The target is a galectin from Caenorhabditis remanei, possibly a single domain of it.

Target sequence: MFLFFVFFSIFFEIHGKGISYPFSDNKLPRVVVLPQDNEKEPNTFIKEIDLEIGSEIQVVAYYSNRFELEILCSNVLACRPLHISIRPQEDAFVFNSMFQNGLFDIEERRKLVISKLSLFRFNIHIRENGYEVVLNDYWYKFYSHRMDFKLGTQFRVIGLVDVTEYAFFKTPE

Starting antibody Fv, with heavy (HC) and light (LC) chains each numbered sequentially: VH: EVQLVESGGGLVKPGGSLKLSCAASGFRIGTYTMSWVRQSPEKRLEWVAEVKAFETKAYYPDTLTGRFTISRDNAKNTLYLEMTSLRSEDTAMYYCASLRSFKEYWGQGTLVTVSA VL: DIVMTQSPSSLAVSVGEKVTMSCRSSQSLLNEDGGINLLAWFQQKPGQSPKMLIYWASRRDSGVPDRFTGSGSGTDFTLTISSVQAEDLAVYYCKQDLKPQTFGGGTKLEIK

Predicted starting complex, target first:
Amino acid sequence: MFLFFVFFSIFFEIHGKGISYPFSDNKLPRVVVLPQDNEKEPNTFIKEIDLEIGSEIQVVAYYSNRFELEILCSNVLACRPLHISIRPQEDAFVFNSMFQNGLFDIEERRKLVISKLSLFRFNIHIRENGYEVVLNDYWYKFYSHRMDFKLGTQFRVIGLVDVTEYAFFKTPE
Amino acid sequence: EVQLVESGGGLVKPGGSLKLSCAASGFRIGTYTMSWVRQSPEKRLEWVAEVKAFETKAYYPDTLTGRFTISRDNAKNTLYLEMTSLRSEDTAMYYCASLRSFKEYWGQGTLVTVSA
Amino acid sequence: DIVMTQSPSSLAVSVGEKVTMSCRSSQSLLNEDGGINLLAWFQQKPGQSPKMLIYWASRRDSGVPDRFTGSGSGTDFTLTISSVQAEDLAVYYCKQDLKPQTFGGGTKLEIK
């Protein structure tokens, strides 16, 4: 009873569950077969946080489709001091904040630089004037505070993403 | 506390070989970019090798002709620099460095002296 | 390679004086979207390894006194020490990270 399954997928621009097989030619897209599991559940990683200047959030993960990293206010307040949306279909990172009225502000977009199903590391540093966001030590973005970050009480990673490691640091004053 | 401790330096004759080690603590080296930087007796700093987070592929300046090999052992949390065909101009203090986010941590260095 | 040029090569000042030193790169250090300069400043005190002072051209690393100020953009960068202290005796290096990293030749600060 030995099953050697090589799972390959074909990426089509057309929707639906993929059938895939390996391509060894560098001129063709790589095809990965996902396991036969029709359950497509967003994962939720959420932790309580107590942010201050010098706080650092680290997450190691990989993703298969759209997901978000967010700082959330609370169950009572609907605001999100930080919202980072990873949108492979738009080839973008989308940065925003949700105000206490539940409305998002103006987006800040950057070209997506992480591949699906590959490990990556986000570091989010809390500074007096904003967030210093780092990806894999080679991609950097500053995002100004659009509201008091002290309103943030939870950190959430949600969507088609698997968090494999996390750490919360604080640099001594 | 992040700590990087280099070892394995010493006196070696031209054409000889050395393998430097850098023991890391306070973080997992496999998830961060790690590098070696050397400082000549004239105090010039030169990057000599790098391995990026989550990769095994090594990167070197074009001016080094494949005589140096960087590697890491994630299980031992240790970075290595294997140096071969050493020349007198390779005499330097060799520092292990971690790029953790945009912040760099450096070890104390280990001295390599190449002389006849 | 991006060539980093520092000036002056050395200087000597008295405690309390203002010091300015320069770092110039052979090409712009602005990142891909033009928002961040990938330039860092390091301090190396006698007998010690280099220690980061400034990243992204102008951001102080934690624990760095506010007398240290980084400024500039593109190809021209400045480190300023507003009121030099005796413990600031060091060599100061700039480094770029836009391409494979390269360092300036250093500026040696002496206290008189």

All structures and binding effects here are computed predictions, not laboratory measurements.

Is it fair to say that HC F54R, L99Y and R100A improve on the starting antibody? No, predicted binding is far weaker. In the parent, HC Phe54 rests against the target's Val60, Leu119, Phe120 and Arg121, HC Leu99 against Asp137, and HC Arg100 forms a salt bridge with Glu56. The design has no reliable pose, so the loss cannot be traced to one mutation.

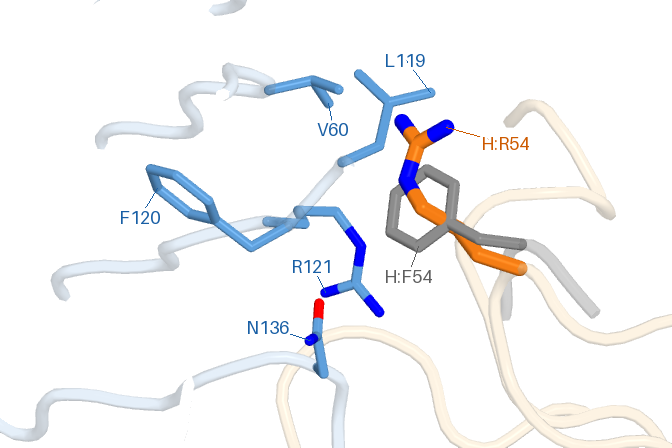
HC F54R overlaid on the parent's pose near Val60, Leu119, Phe120 and Arg121, with the old side chain gray, the new one orange and target residues blue. Only one of the repeated predictions is pictured each time, with dashes for its possible hydrogen bonds; the text follows the consensus of the predictions, so the two can differ.

Which is predicted to bind more strongly, the parent or a design with HC T31A, F54N and S101E? The parent, by far. Again the model cannot place the antibody confidently. Asparagine probably covers the greasy Phe54 site poorly, and glutamate replaces a small serine that hydrogen-bonds to the target's His125. HC Thr31 binds Arg121 through its backbone, which alanine could also do.

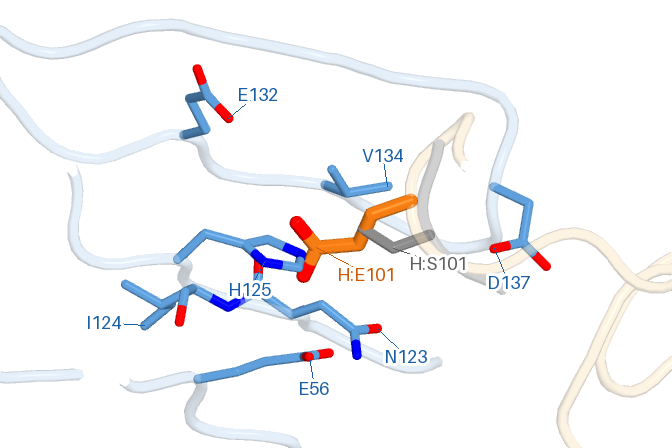
HC S101E overlaid on the parent's pose near target Asn123, His125 and Val134.

Do HC F102R and LC D97H strengthen binding? Yes, in the prediction, and this design becomes the parent. HC Phe102 lay across target residues including His125, Arg127 and Glu132. Arginine hydrogen-bonds to His125 and pairs with Glu132, which may suit this polar patch despite the like charge of Arg127. LC His97 only grazes Tyr140, but either mutation could contribute.

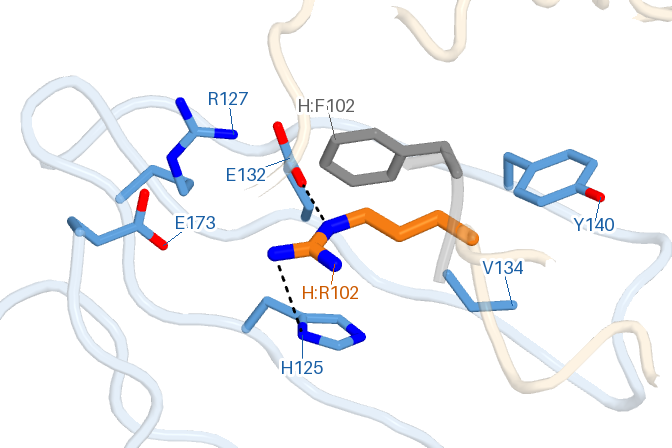
HC F102R beside target His125, Arg127 and Glu132.

Would HC Y32H with LC R59W outperform the parent? No, it is predicted to underperform. HC His32 still meets the target's Arg121 but loses tyrosine's hydrogen bond to Gln58. LC Trp59 lies against Arg127 and Glu132, yet cannot replace arginine's salt bridge to the latter. The pose moves, also breaking the bridge between HC Arg100 and Glu56.

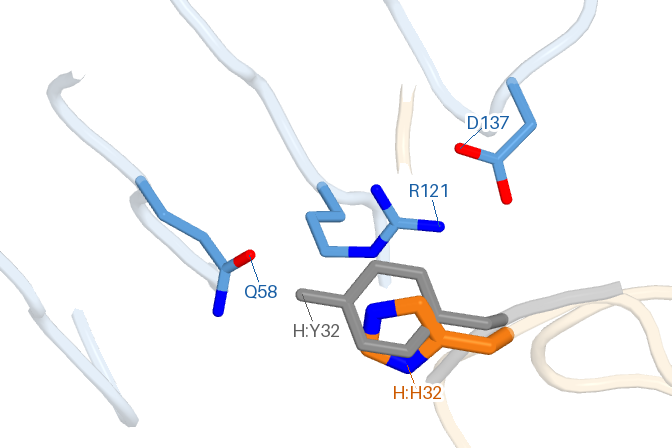
HC Y32H near target Gln58 and Arg121.

How does a design with LC N31H, I36S and S58R rank against the parent? The parent is expected to bind more strongly. LC His31 keeps the hydrogen bond to the target's Tyr140 backbone, and LC Arg58 makes no lasting contact. LC Ser36 trades packing on Tyr140 and Lys141 for a hydrogen bond to Glu132. That may be a poor exchange, as the antibody shifts and both HC Arg100 and Arg102 lose salt bridges.

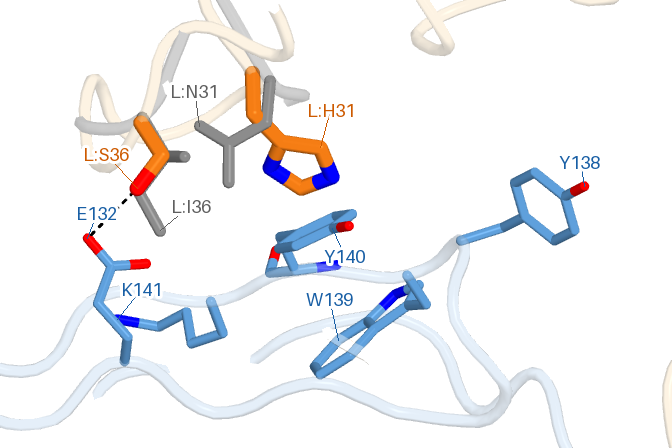
LC I36S and N31H near target Glu132, Tyr140 and Lys141, with the old binder overlaid on the new pose.

Does combining HC K52R and K103Y with LC L38I tighten binding? Yes, predicted binding improves, and all three carry forward. HC Arg52 and LC Ile38 keep their predecessors' partners, the target's Tyr138 and Tyr140, while HC Tyr103 makes no stable contact. The gain may come from a shifted pose that brings HC Glu50 onto Tyr138 and LC Asn31 onto Tyr140. HC Arg102 also leaves Glu132 and takes over Glu56 from HC Arg100.

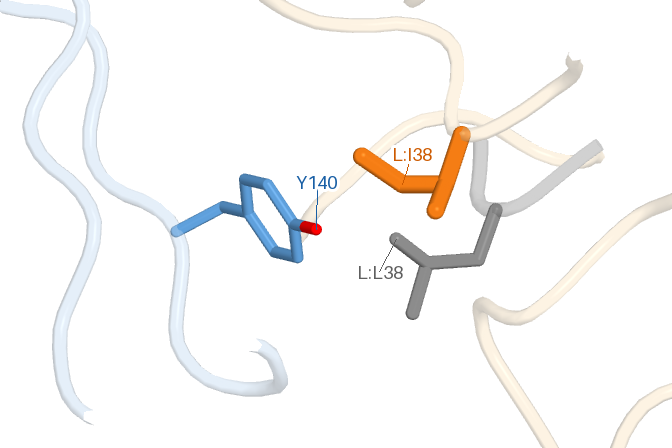
LC L38I beside target Tyr140.

Can we say that HC L99F and S101R beat the parent? No, the prediction is much worse. HC Phe99 loses leucine's contact with the target's Tyr138. HC Arg101 gains a salt bridge to Glu56 but gives up serine's hydrogen bonds to His125 and Asp137. The pose changes, suggesting that this part of CDR-H3 accommodates extra bulk poorly.

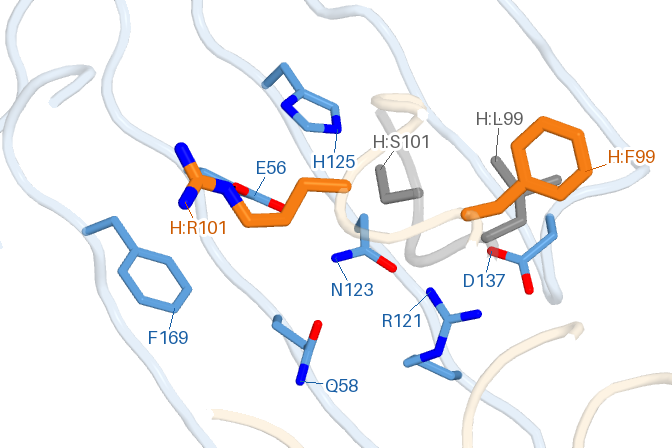
HC S101R and L99F near target Glu56, His125 and Asp137.

Which ranks higher, the parent or LC I38F with Y55E? The parent binds more strongly in the model. LC Phe38 reaches the target's Tyr138 as well as Tyr140, but HC Glu50 loses its packing on Tyr138. At framework position 55, the shorter glutamate loses tyrosine's hydrogen bond to Arg127 and forms no salt bridge in return.

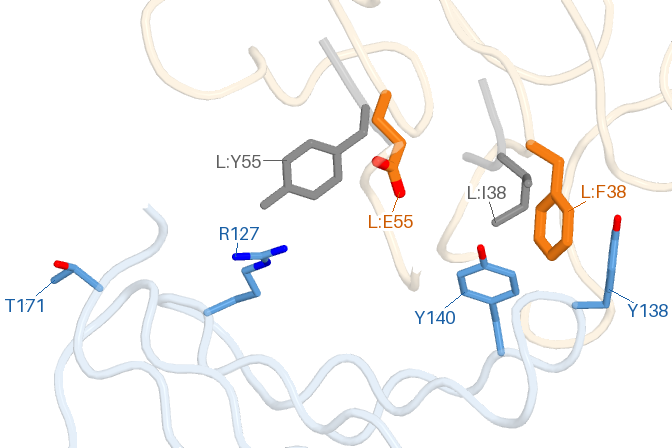
LC I38F and Y55E near target Arg127, Tyr138 and Tyr140.

Do HC R28K and I29F strengthen binding? Yes, they are predicted to, giving a new parent. HC Lys28 keeps the salt bridge to the target's Glu165 and adds packing there. HC Phe29 has no steady target contact, so it may act by shaping CDR-H1. Meanwhile HC Arg100 regains Glu56 and takes over Gln58 and Arg121 from HC Tyr32.

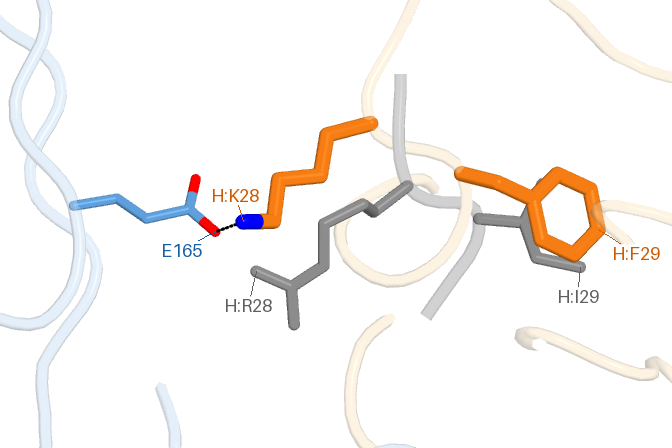
HC R28K and I29F near target Glu165.

Is a design with HC G30A and S101T an improvement? No, it is expected to bind far more weakly. HC Thr101 keeps a hydroxyl yet loses serine's hydrogen bonds to the target's His125 and Asp137, so even one extra methyl may be too much. HC Ala30 has no stable contact but could distort its loop, where HC Lys28 loses the Glu165 bridge.

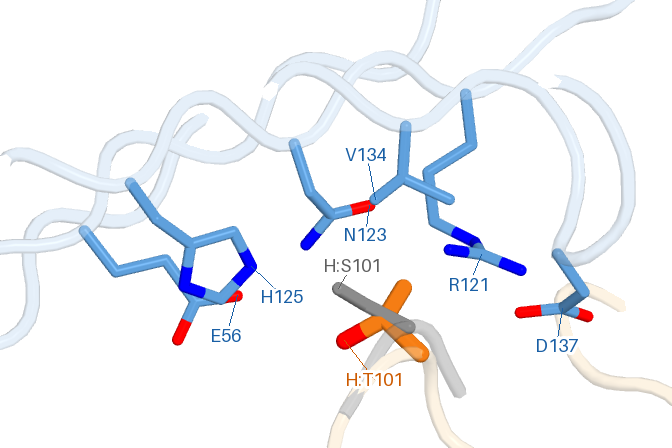
HC S101T near target Asn123, His125, Val134 and Asp137.

Where does HC Y103G with LC D33E and I38V stand against the parent? Far behind in predicted binding. HC Tyr103 now hydrogen-bonds to the target's Glu56 in the parent, a contact glycine removes. LC Asp33 bridges Arg110 and Lys141 and binds the Phe142 backbone, whereas glutamate merely brushes them in a shifted pose. LC Val38 still meets Tyr140. Keeping a charge seems insufficient when its reach changes.

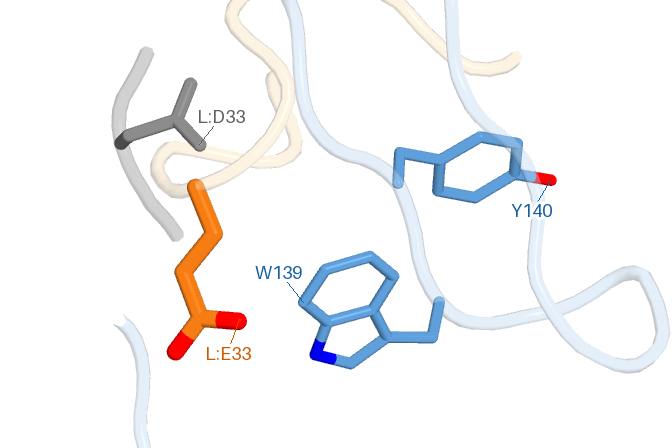
LC D33E near target Trp139 and Tyr140, with the old binder overlaid on the new pose.

Do LC I38P and R59E help binding? No, computed binding drops sharply. LC Glu59 reverses arginine's relationships, attracting the target's Arg127 but sitting near the like charge of Glu132. LC Pro38 still touches Tyr140, though proline may strain the backbone. Several heavy-chain contacts also disappear.

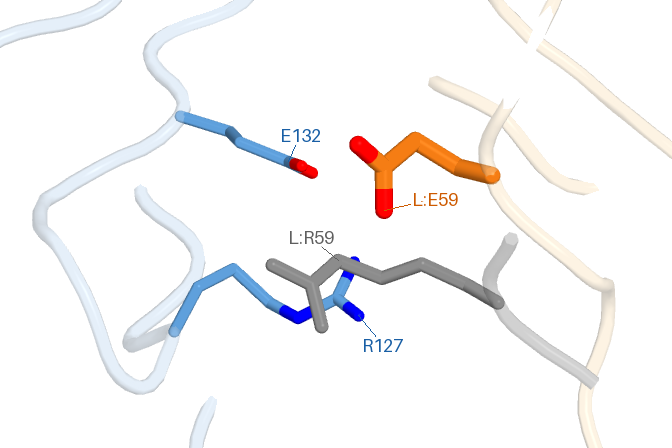
LC R59E beside target Arg127 and Glu132.

Would HC L99S with LC W56F outdo the parent? No, the model has it binding less well. HC Ser99 loses the target's Tyr138 and scarcely reaches Asp137, while LC Phe56 no longer covers His125 as tryptophan did. HC Glu50 also lets go of Tyr138. Both smaller side chains probably leave the interface less well filled.

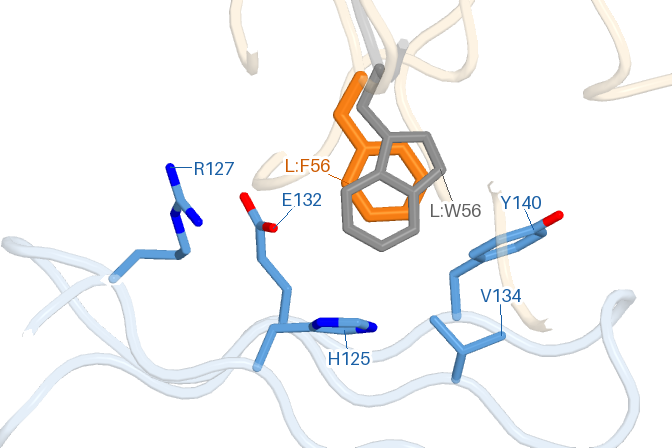
LC W56F near target His125, Glu132, Val134 and Tyr140.

Which should bind better, the parent or HC E55A with LC D33I? The parent, by a wide predicted margin. The design yields no trustworthy pose. HC Glu55 had no steady contact, so the likelier cause is LC Ile33, which cannot form aspartate's salt bridges to the target's Arg110 and Lys141.

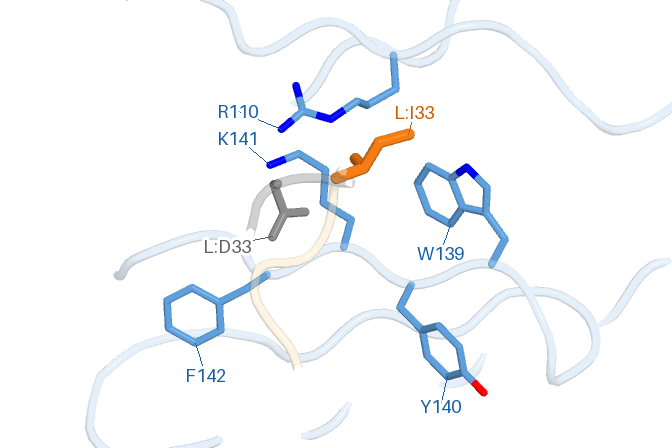
LC D33I near target Arg110, Lys141 and Phe142.

Do HC R100Y and LC N31V make binding stronger? No, it is predicted to be much weaker. HC Tyr100 keeps the target's Gln58 and Arg121 but loses the Glu56 salt bridge and Phe169 packing. LC Val31 stays against Tyr140 but cannot hydrogen-bond to its backbone. The pose shifts, plausibly because each chain loses a polar anchor.

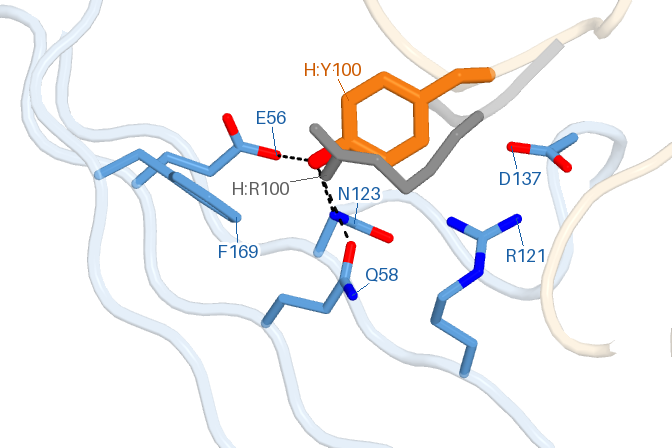
HC R100Y near target Glu56, Gln58, Arg121 and Phe169.

Is it fair to say that HC A53I and R102T outperform the parent? No, predicted performance is on par, so the parent stays. HC Ile53 packs against the target's Arg121 and Asn136, where alanine made little contact. HC Thr102 gives up packing on His125 but removes the like charge beside Arg127. Gains and losses may cancel in the shifted pose.

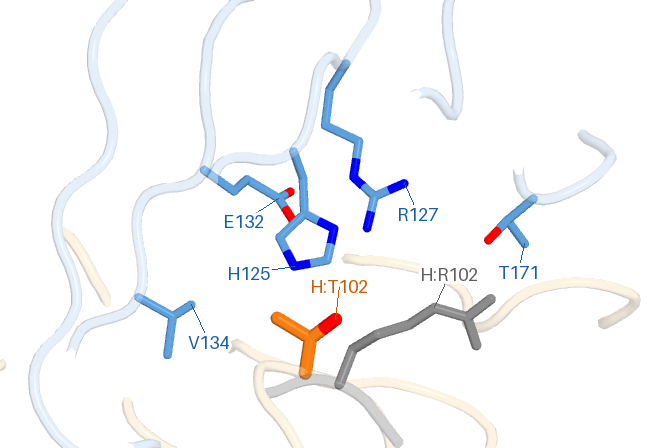
HC R102T near target His125, Arg127, Glu132 and Val134.

The best design carries HC R28K, I29F, K52R, F102R and K103Y with LC L38I and D97H, and is predicted to bind far better than the starting antibody.

Final sequence: VH: EVQLVESGGGLVKPGGSLKLSCAASGFKFGTYTMSWVRQSPEKRLEWVAEVRAFETKAYYPDTLTGRFTISRDNAKNTLYLEMTSLRSEDTAMYYCASLRSRYEYWGQGTLVTVSA VL: DIVMTQSPSSLAVSVGEKVTMSCRSSQSLLNEDGGINILAWFQQKPGQSPKMLIYWASRRDSGVPDRFTGSGSGTDFTLTISSVQAEDLAVYYCKQHLKPQTFGGGTKLEIK

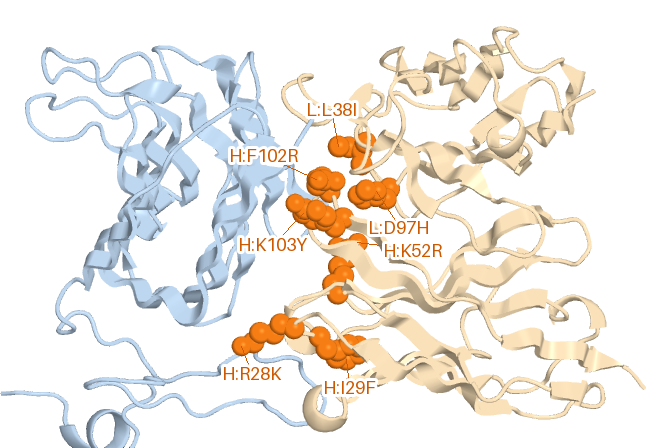
The final complex, with the target pale blue, the antibody pale orange and mutated side chains as orange spheres.

The predictions favor well-placed charges for this target, although mutations were always tested in groups, so individual preferences are inferred. HC Lys28 meets Glu165, HC Arg100 meets Glu56, LC Arg59 meets Glu132, and the short acid LC Asp33 bridges Arg110 and Lys141. Hydrogen bonds come from a small serine at HC 101 to His125 and Asp137, from HC Tyr103 to Glu56, from LC Tyr55 to Arg127, and from LC Asn31 to the Tyr140 backbone.

For packing, they favor aromatic HC Phe54 on the patch around Val60 and Leu119, and broad LC Trp56 across His125, Val134 and Tyr140. Medium aliphatic side chains suit HC 99 by Tyr138 and LC 36 and 38 by Tyr140. HC 102 appears more tolerant. The changes to avoid are enlarging HC Ser101, making HC 54 polar, resizing HC Leu99, lengthening LC Asp33, and removing or reversing the paired charges.